# Side-chain changes in a nanobody against a STAS domain

An exposed valine sits one helical turn from a glutamate on the target, a STAS domain-containing protein, placing a nonpolar surface beside a charge. The starting nanobody met this helix and its neighbor with CDR2 and CDR3.

Target sequence: MPPADRINLTEVEGVKVVRFHDRQLFDERTVREVAEQIAVSLPNDGSRIKMVLDFSDVSLISSTLLSKLILLQRRVDASHGKMRLCELSPVLQQVFRTSNLDRLFGIDRDLRSALEVLQLV

Starting nanobody: QLQLVESGGGLVQAGGSMRLSCAASGTIDNYAMGWHRQAPGKQRELVARILSKYTAYDDSVKGRFTISRDNTKNTVYLQMNSLKVEDTAVYYCAAQEVSEDNPFVYEDYWGQGTQVTVSS

Computed backbone of the complex, before any changes:
Amino acid sequence: MPPADRINLTEVEGVKVVRFHDRQLFDERTVREVAEQIAVSLPNDGSRIKMVLDFSDVSLISSTLLSKLILLQRRVDASHGKMRLCELSPVLQQVFRTSNLDRLFGIDRDLRSALEVLQLV
Amino acid sequence: QLQLVESGGGLVQAGGSMRLSCAASGTIDNYAMGWHRQAPGKQRELVARILSKYTAYDDSVKGRFTISRDNTKNTVYLQMNSLKVEDTAVYYCAAQEVSEDNPFVYEDYWGQGTQVTVSS
């Protein structure tokens, strides 16, 4: 059985932390498999979802991935939880800024900062 | 619409094994399938889920339980090994429809449950 082919998932004090194995998240199959792997790990029992997406090793994302992130944010909101993004490269920060997505997502510099924000809720 | 029927529960001694089955009334190809359990006086909790080739397990059952699916029979299984008294619960099969466009859509179908009782 293959391990997490597209993502590494860990949990830190009730917060799910997702890291991506692919440097470029733009190929349709890659994006679909990433989204499916995240989805299988989300609770459906009514519990709050607290999670961080860590983009440390990601250099490029597609508009399809951005659409998946918006859908994921909606799912997290529906659980009354919170999601943070962290470790966005300068290029990715510019993509989020010019698309006005920096107002839609909680973005922190690094994982420690994101975890501190999630502990306050 | 999608109907789920669990079977395979019953009484088993601690340390024993049991396999639960969940038969679906239609194709399960586009569903995340899972098993939940509820012990008396406790909240229902996720035990295992499978979506495409990916699985997730509650920490309390990792290494002892295995979820699998046979899409040609529209059936999901839970193989439970090394059973403990604390595994005693009603086990429910659940399905959430997913799509390539939005795998995060939340839609629940539940079976009626099957009792698993582990005696010491």

All structures and outcomes were computed, and none was checked by experiment. Each step changed the binder and was compared with the reference, the best design up to that point. Numbering runs sequentially along each chain and follows no antibody scheme.

## 1. Leu51Lys

Leu51 in CDR2 rested against target Glu36 and Val40. With lysine, predicted affinity decreased, and no reliable pose emerged. A charge was probably unwelcome beside the valine, despite the nearby glutamate.

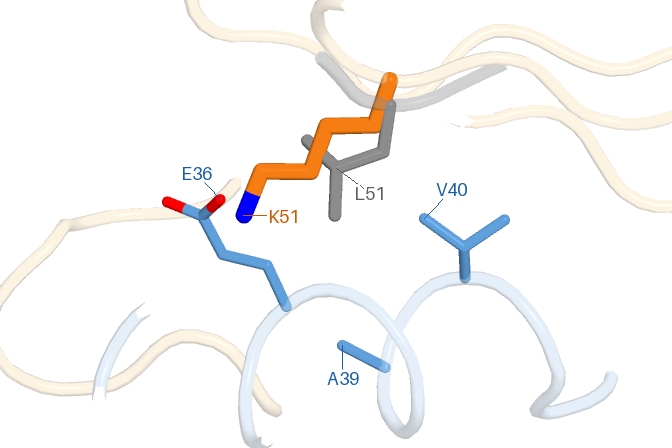
Leu51Lys near target Glu36 and Val40, with the old side chain gray, the new one orange and target residues blue. In every panel, a dashed line is a polar contact in that particular model; the discussion ignores those that don't recur across predictions.

## 2. Glu100Tyr/Asn102Trp

In CDR3, the Glu100 backbone hydrogen-bonded to target Lys68, and Asn102 touched target Leu71. The pair ranked lower and could not be placed with confidence. The rings may have crowded the loop, but neither was tested alone.

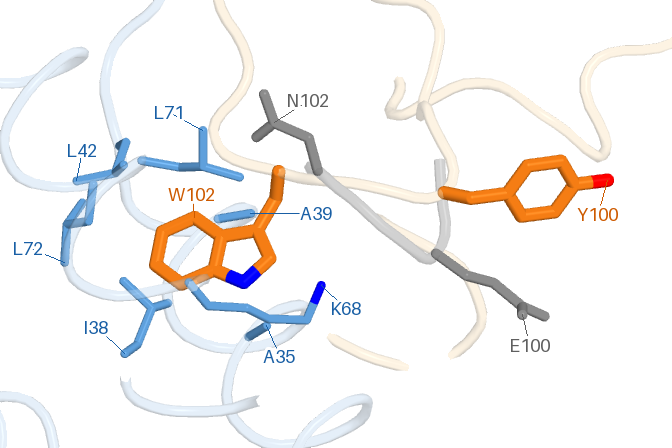
Glu100Tyr/Asn102Trp with target Lys68, Leu71 and neighbors.

## 3. Asp108Thr

Asp108 in CDR3 only grazed Asn44 in a target loop. Threonine came out ahead in the prediction and was carried forward. Its contact was equally marginal, leaving the gain unexplained.

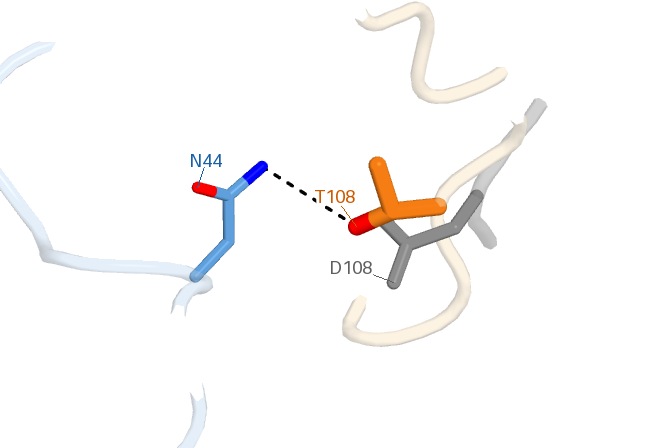
Asp108Thr beside target Asn44.

## 4. Gln96Glu/Glu100Gly

Gln96 in CDR3 hydrogen-bonded to target Asn44, while Glu100 touched target Arg32 and bonded through its backbone to target Lys68. These changes were predicted to destabilize the complex. Glu96 kept its hydrogen bond, whereas Gly100 hardly reached Lys68, which suggests, without proving, that the loss arose at position 100.

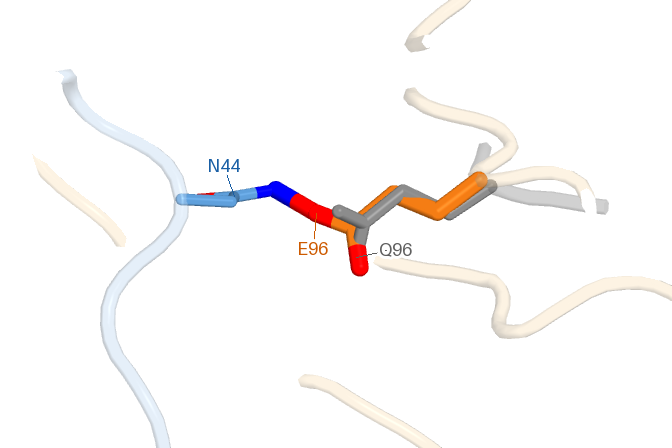
Gln96Glu beside target Asn44.

## 5. Phe104Asp

Phe104 in CDR3 lay between the target helices, against Ala35, Ile38, Ala39, Lys68, Leu71, Leu72 and Arg75. The aspartate variant ranked far lower, with no dependable pose. Burying a carboxylate in this largely nonpolar pocket would probably strip away its water with little compensation.

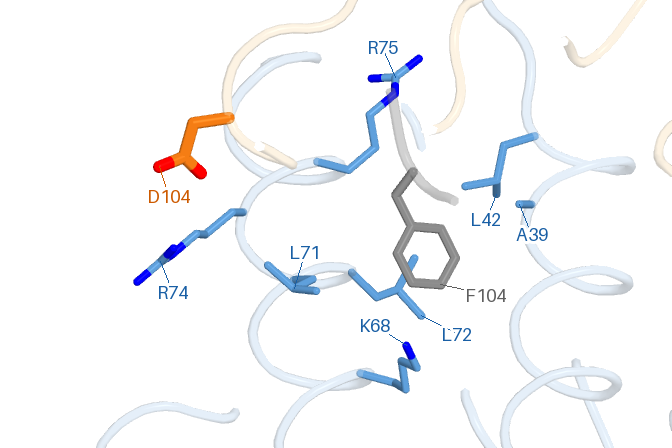
Phe104Asp laid onto the earlier pose, near target Ala39, Leu71, Leu72 and Arg75.

## 6. Tyr106Gly

Tyr106 in CDR3 leaned on target Arg75. Predicted affinity increased greatly with glycine, and this variant became the reference.

Gly106 made no lasting contact, but the interface adjusted around it. The binder's Phe104 backbone gained a hydrogen bond to Arg75, and its Ala56 reached target Ser41. Meanwhile, binder Gln96 lost target Asn44, binder Arg49 lost its packing with target Val40, and binder Lys53 approached the like charge of target Arg29. Less bulk or more backbone freedom may have let the loop settle better.

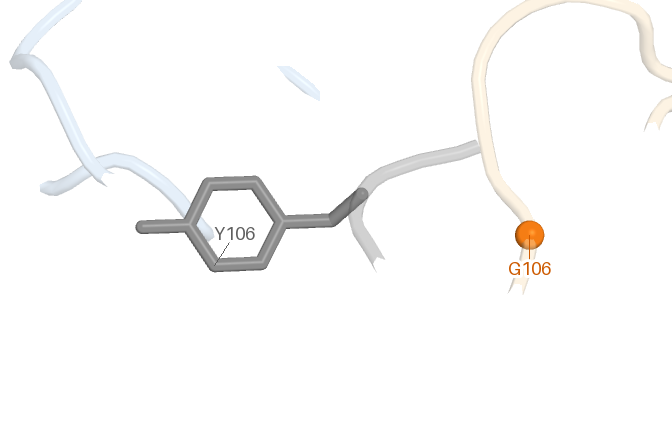
Tyr106Gly, with the old binder laid onto the new pose.

## 7. Asn102Asp

Asn102 lay against target Leu71. Aspartate left predicted affinity essentially unchanged, so the reference stayed. The contact survived, suggesting that a side chain of similar shape could serve even when charged.

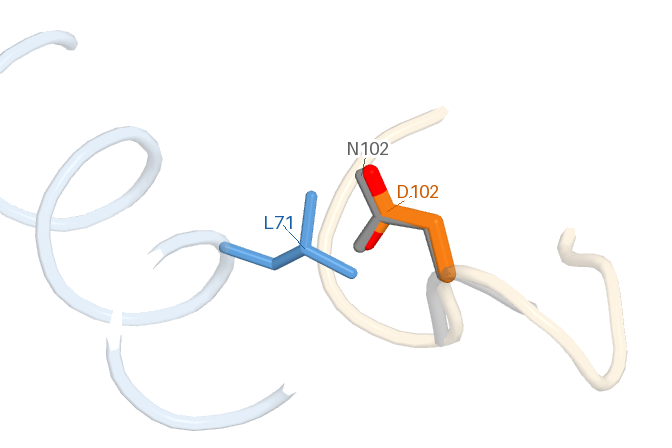
Asn102Asp beside target Leu71.

## 8. Ala56Tyr/Asp101Glu

Ala56 in CDR2 touched target Val40 and Ser41, and the Asp101 backbone in CDR3 bonded to target Lys68. The pair was predicted to stabilize the complex, and both changes were kept.

Tyr56 retained alanine's contacts, reached target Leu9 and hydrogen-bonded to target Lys16, while Glu101 preserved the backbone bond. Binder Leu46 now met target Pro43, and binder Arg49 gained bonds to the target backbone at Ala39 and Val40. Tyrosine's reach is a plausible explanation, although its effect was not isolated.

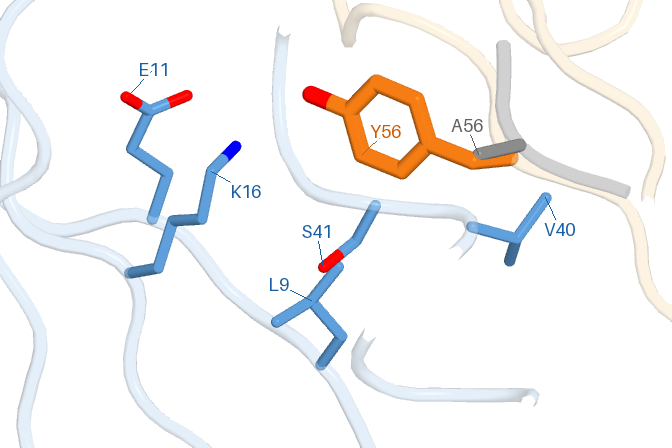
Ala56Tyr among target Leu9, Lys16, Val40 and Ser41.

## 9. Tyr54Glu/Asn102Val

Tyr54 in CDR2 lay across target Glu33, Glu36 and Gln37, hydrogen-bonding to Glu33, and Asn102 touched target Leu71. This variant was expected to be a much weaker binder, and its pose was uncertain. Repulsion among glutamates was a likely factor, though the valine may have contributed.

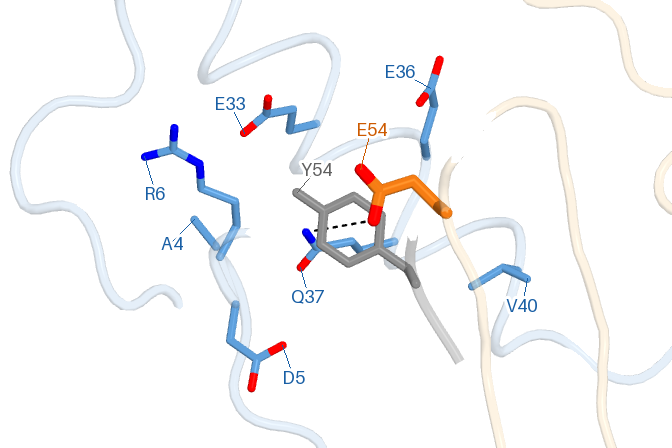
Tyr54Glu near target Glu33, Glu36 and Gln37.

## 10. Arg49Val

Arg49 in CDR2 hydrogen-bonded to the target backbone at Ala39, Val40 and Leu42. Valine came out behind in the prediction. The binder adopted a different pose, with Val49 just brushing target Ser67. Arginine's bonds, which a valine side chain cannot make, probably helped set the orientation.

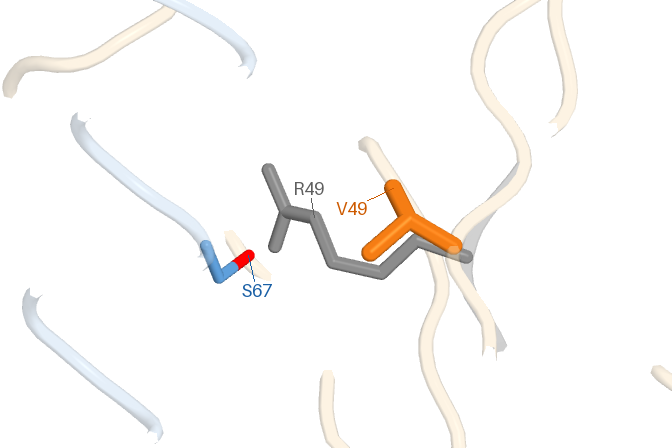
Arg49Val near target Ser67, with the old binder laid onto the new pose.

## 11. Glu101Asp/Pro103Val

The Glu101 backbone bonded to target Lys68, and Pro103 in CDR3 sat on target Ala35 and Ala39. Predicted affinity decreased sharply. With no trustworthy pose, contacts could not reveal the cause.

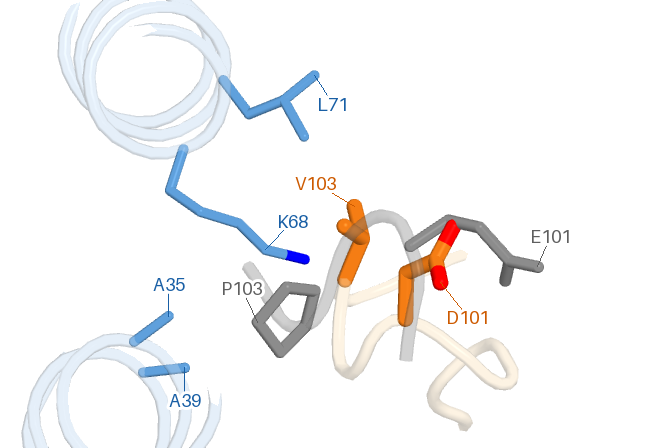
Glu101Asp/Pro103Val with target Ala35, Ala39, Lys68 and Leu71.

## 12. Pro103Val

Here the proline on target Ala35 and Ala39 was replaced alone. The variant ranked about level and was not adopted. Val103 kept both contacts and added target Glu36, while binder Tyr56 lost its bond to target Lys16 and binder Glu100 lost target Arg32. The drop in step 11 therefore seemed to require Asp101, perhaps only alongside valine, since earlier references had tolerated that aspartate.

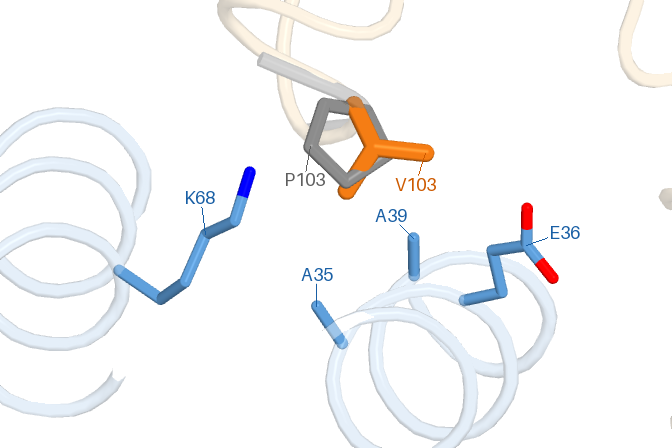
Pro103Val near target Ala35, Glu36 and Ala39.

## 13. Leu51Glu

Leu51 still contacted target Glu36 and Val40. Glutamate was predicted to destabilize the complex severely. It still touched Val40, but both it and binder Glu100 lay near the negative Glu36, and binder Arg49 lost a hydrogen bond. Since lysine had also ranked lower, the position appeared to favor a nonpolar side chain over either charge.

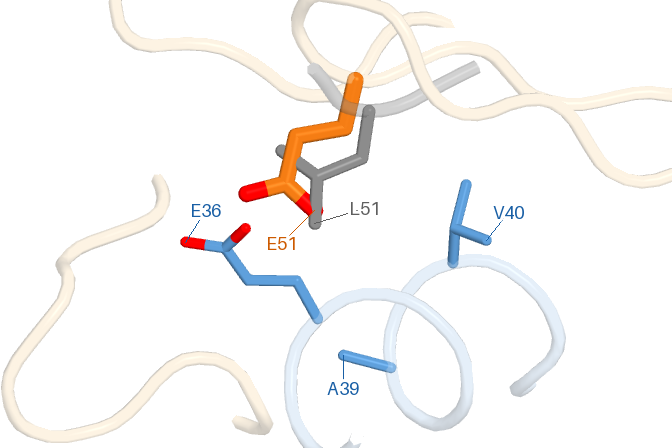
Leu51Glu beside target Glu36 and Val40.

## 14. Glu100Tyr/Asn102Ile

Glu100 formed a salt bridge with target Arg32 and a backbone bond to target Lys68, while Asn102 met target Leu71. The pair came out far behind in the prediction. Tyr100 kept the backbone bond and lay against target Glu28, Arg32 and Lys68, but the salt bridge was gone. Ile102 scarcely reached Leu71, and binder Glu101 and Pro103 also lost contacts. Lost charge pairing and a displaced loop could both have mattered.

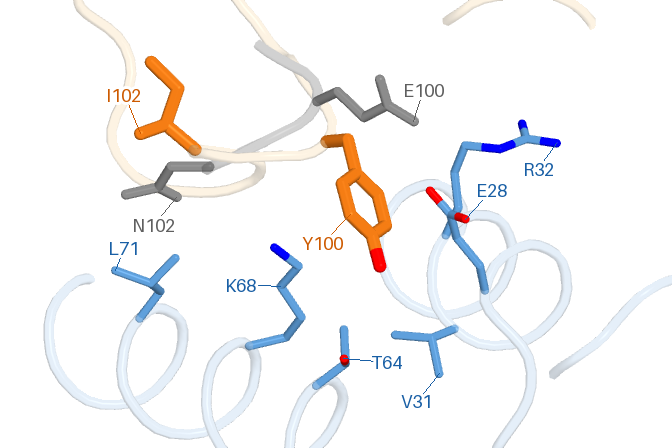
Glu100Tyr/Asn102Ile with target Glu28, Arg32, Lys68 and Leu71.

## 15. Phe104Met

Phe104 occupied the pocket between the target helices. Methionine ranked far lower. It kept most of the ring's partners but missed target Leu71, and the binder also lost its Glu100 salt bridge and Arg49's hold on target Val40. Nonpolar character alone seemed insufficient without the broad, rigid ring.

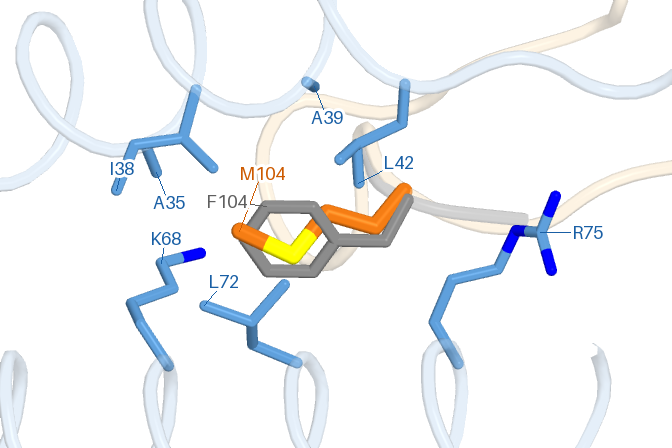
Phe104Met among target Ala35, Ile38, Ala39, Leu72 and Arg75.

## 16. Leu51Phe/Glu100Leu

Leu51 touched target Glu36 and Val40, and Glu100 paired with target Arg32. The result was expected to be a weaker binder. Phe51 lost Val40, and Leu100 retained only its backbone bond to target Lys68. Either loss could account for the decline.

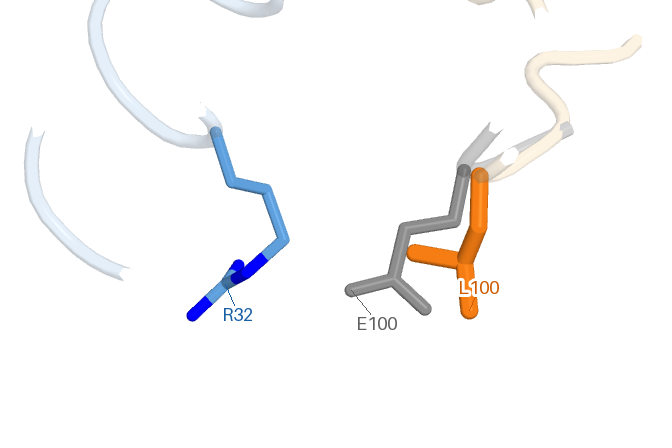
Glu100Leu beside target Arg32.

## What the predictions favored

The best design came from step 8. It carried Ala56Tyr/Asp101Glu/Tyr106Gly/Asp108Thr, ranked far higher than the start and had a confidently predicted interface.

Final nanobody: QLQLVESGGGLVQAGGSMRLSCAASGTIDNYAMGWHRQAPGKQRELVARILSKYTYYDDSVKGRFTISRDNTKNTVYLQMNSLKVEDTAVYYCAAQEVSEENPFVGETYWGQGTQVTVSS

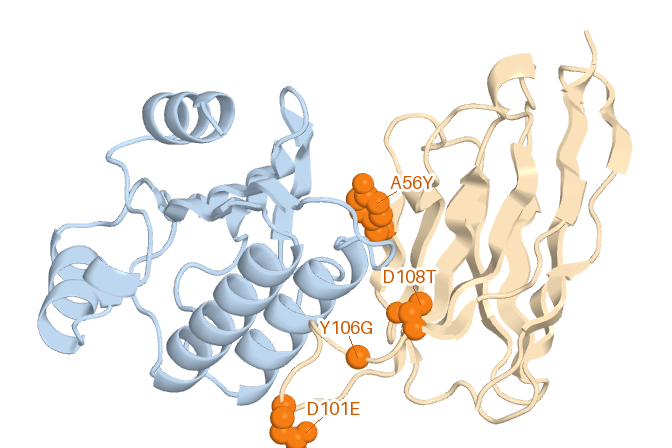
The final complex, with the target pale blue, the binder pale orange and side chains that differ from the start as orange spheres.

In the binder's CDR2, the predictions favored arginine at 49 to bond with the target backbone and leucine at 51 to cover target Val40. Tyrosines at 54 and 56 combined packing with hydrogen bonds, although the evidence for both came from paired changes.

In CDR3, they favored phenylalanine at 104 between the helices, glycine at 106 and threonine at 108. Glutamate at 100, facing target Arg32, looked useful but was never changed alone. Aspartate at 102 and valine at 103 were each tolerated.

The changes to avoid, by these predictions, were a charge at 51, loss of the ring at 104, a short nonpolar residue at 49 and, less certainly, an acid at 54 or a hydrophobic residue at 102.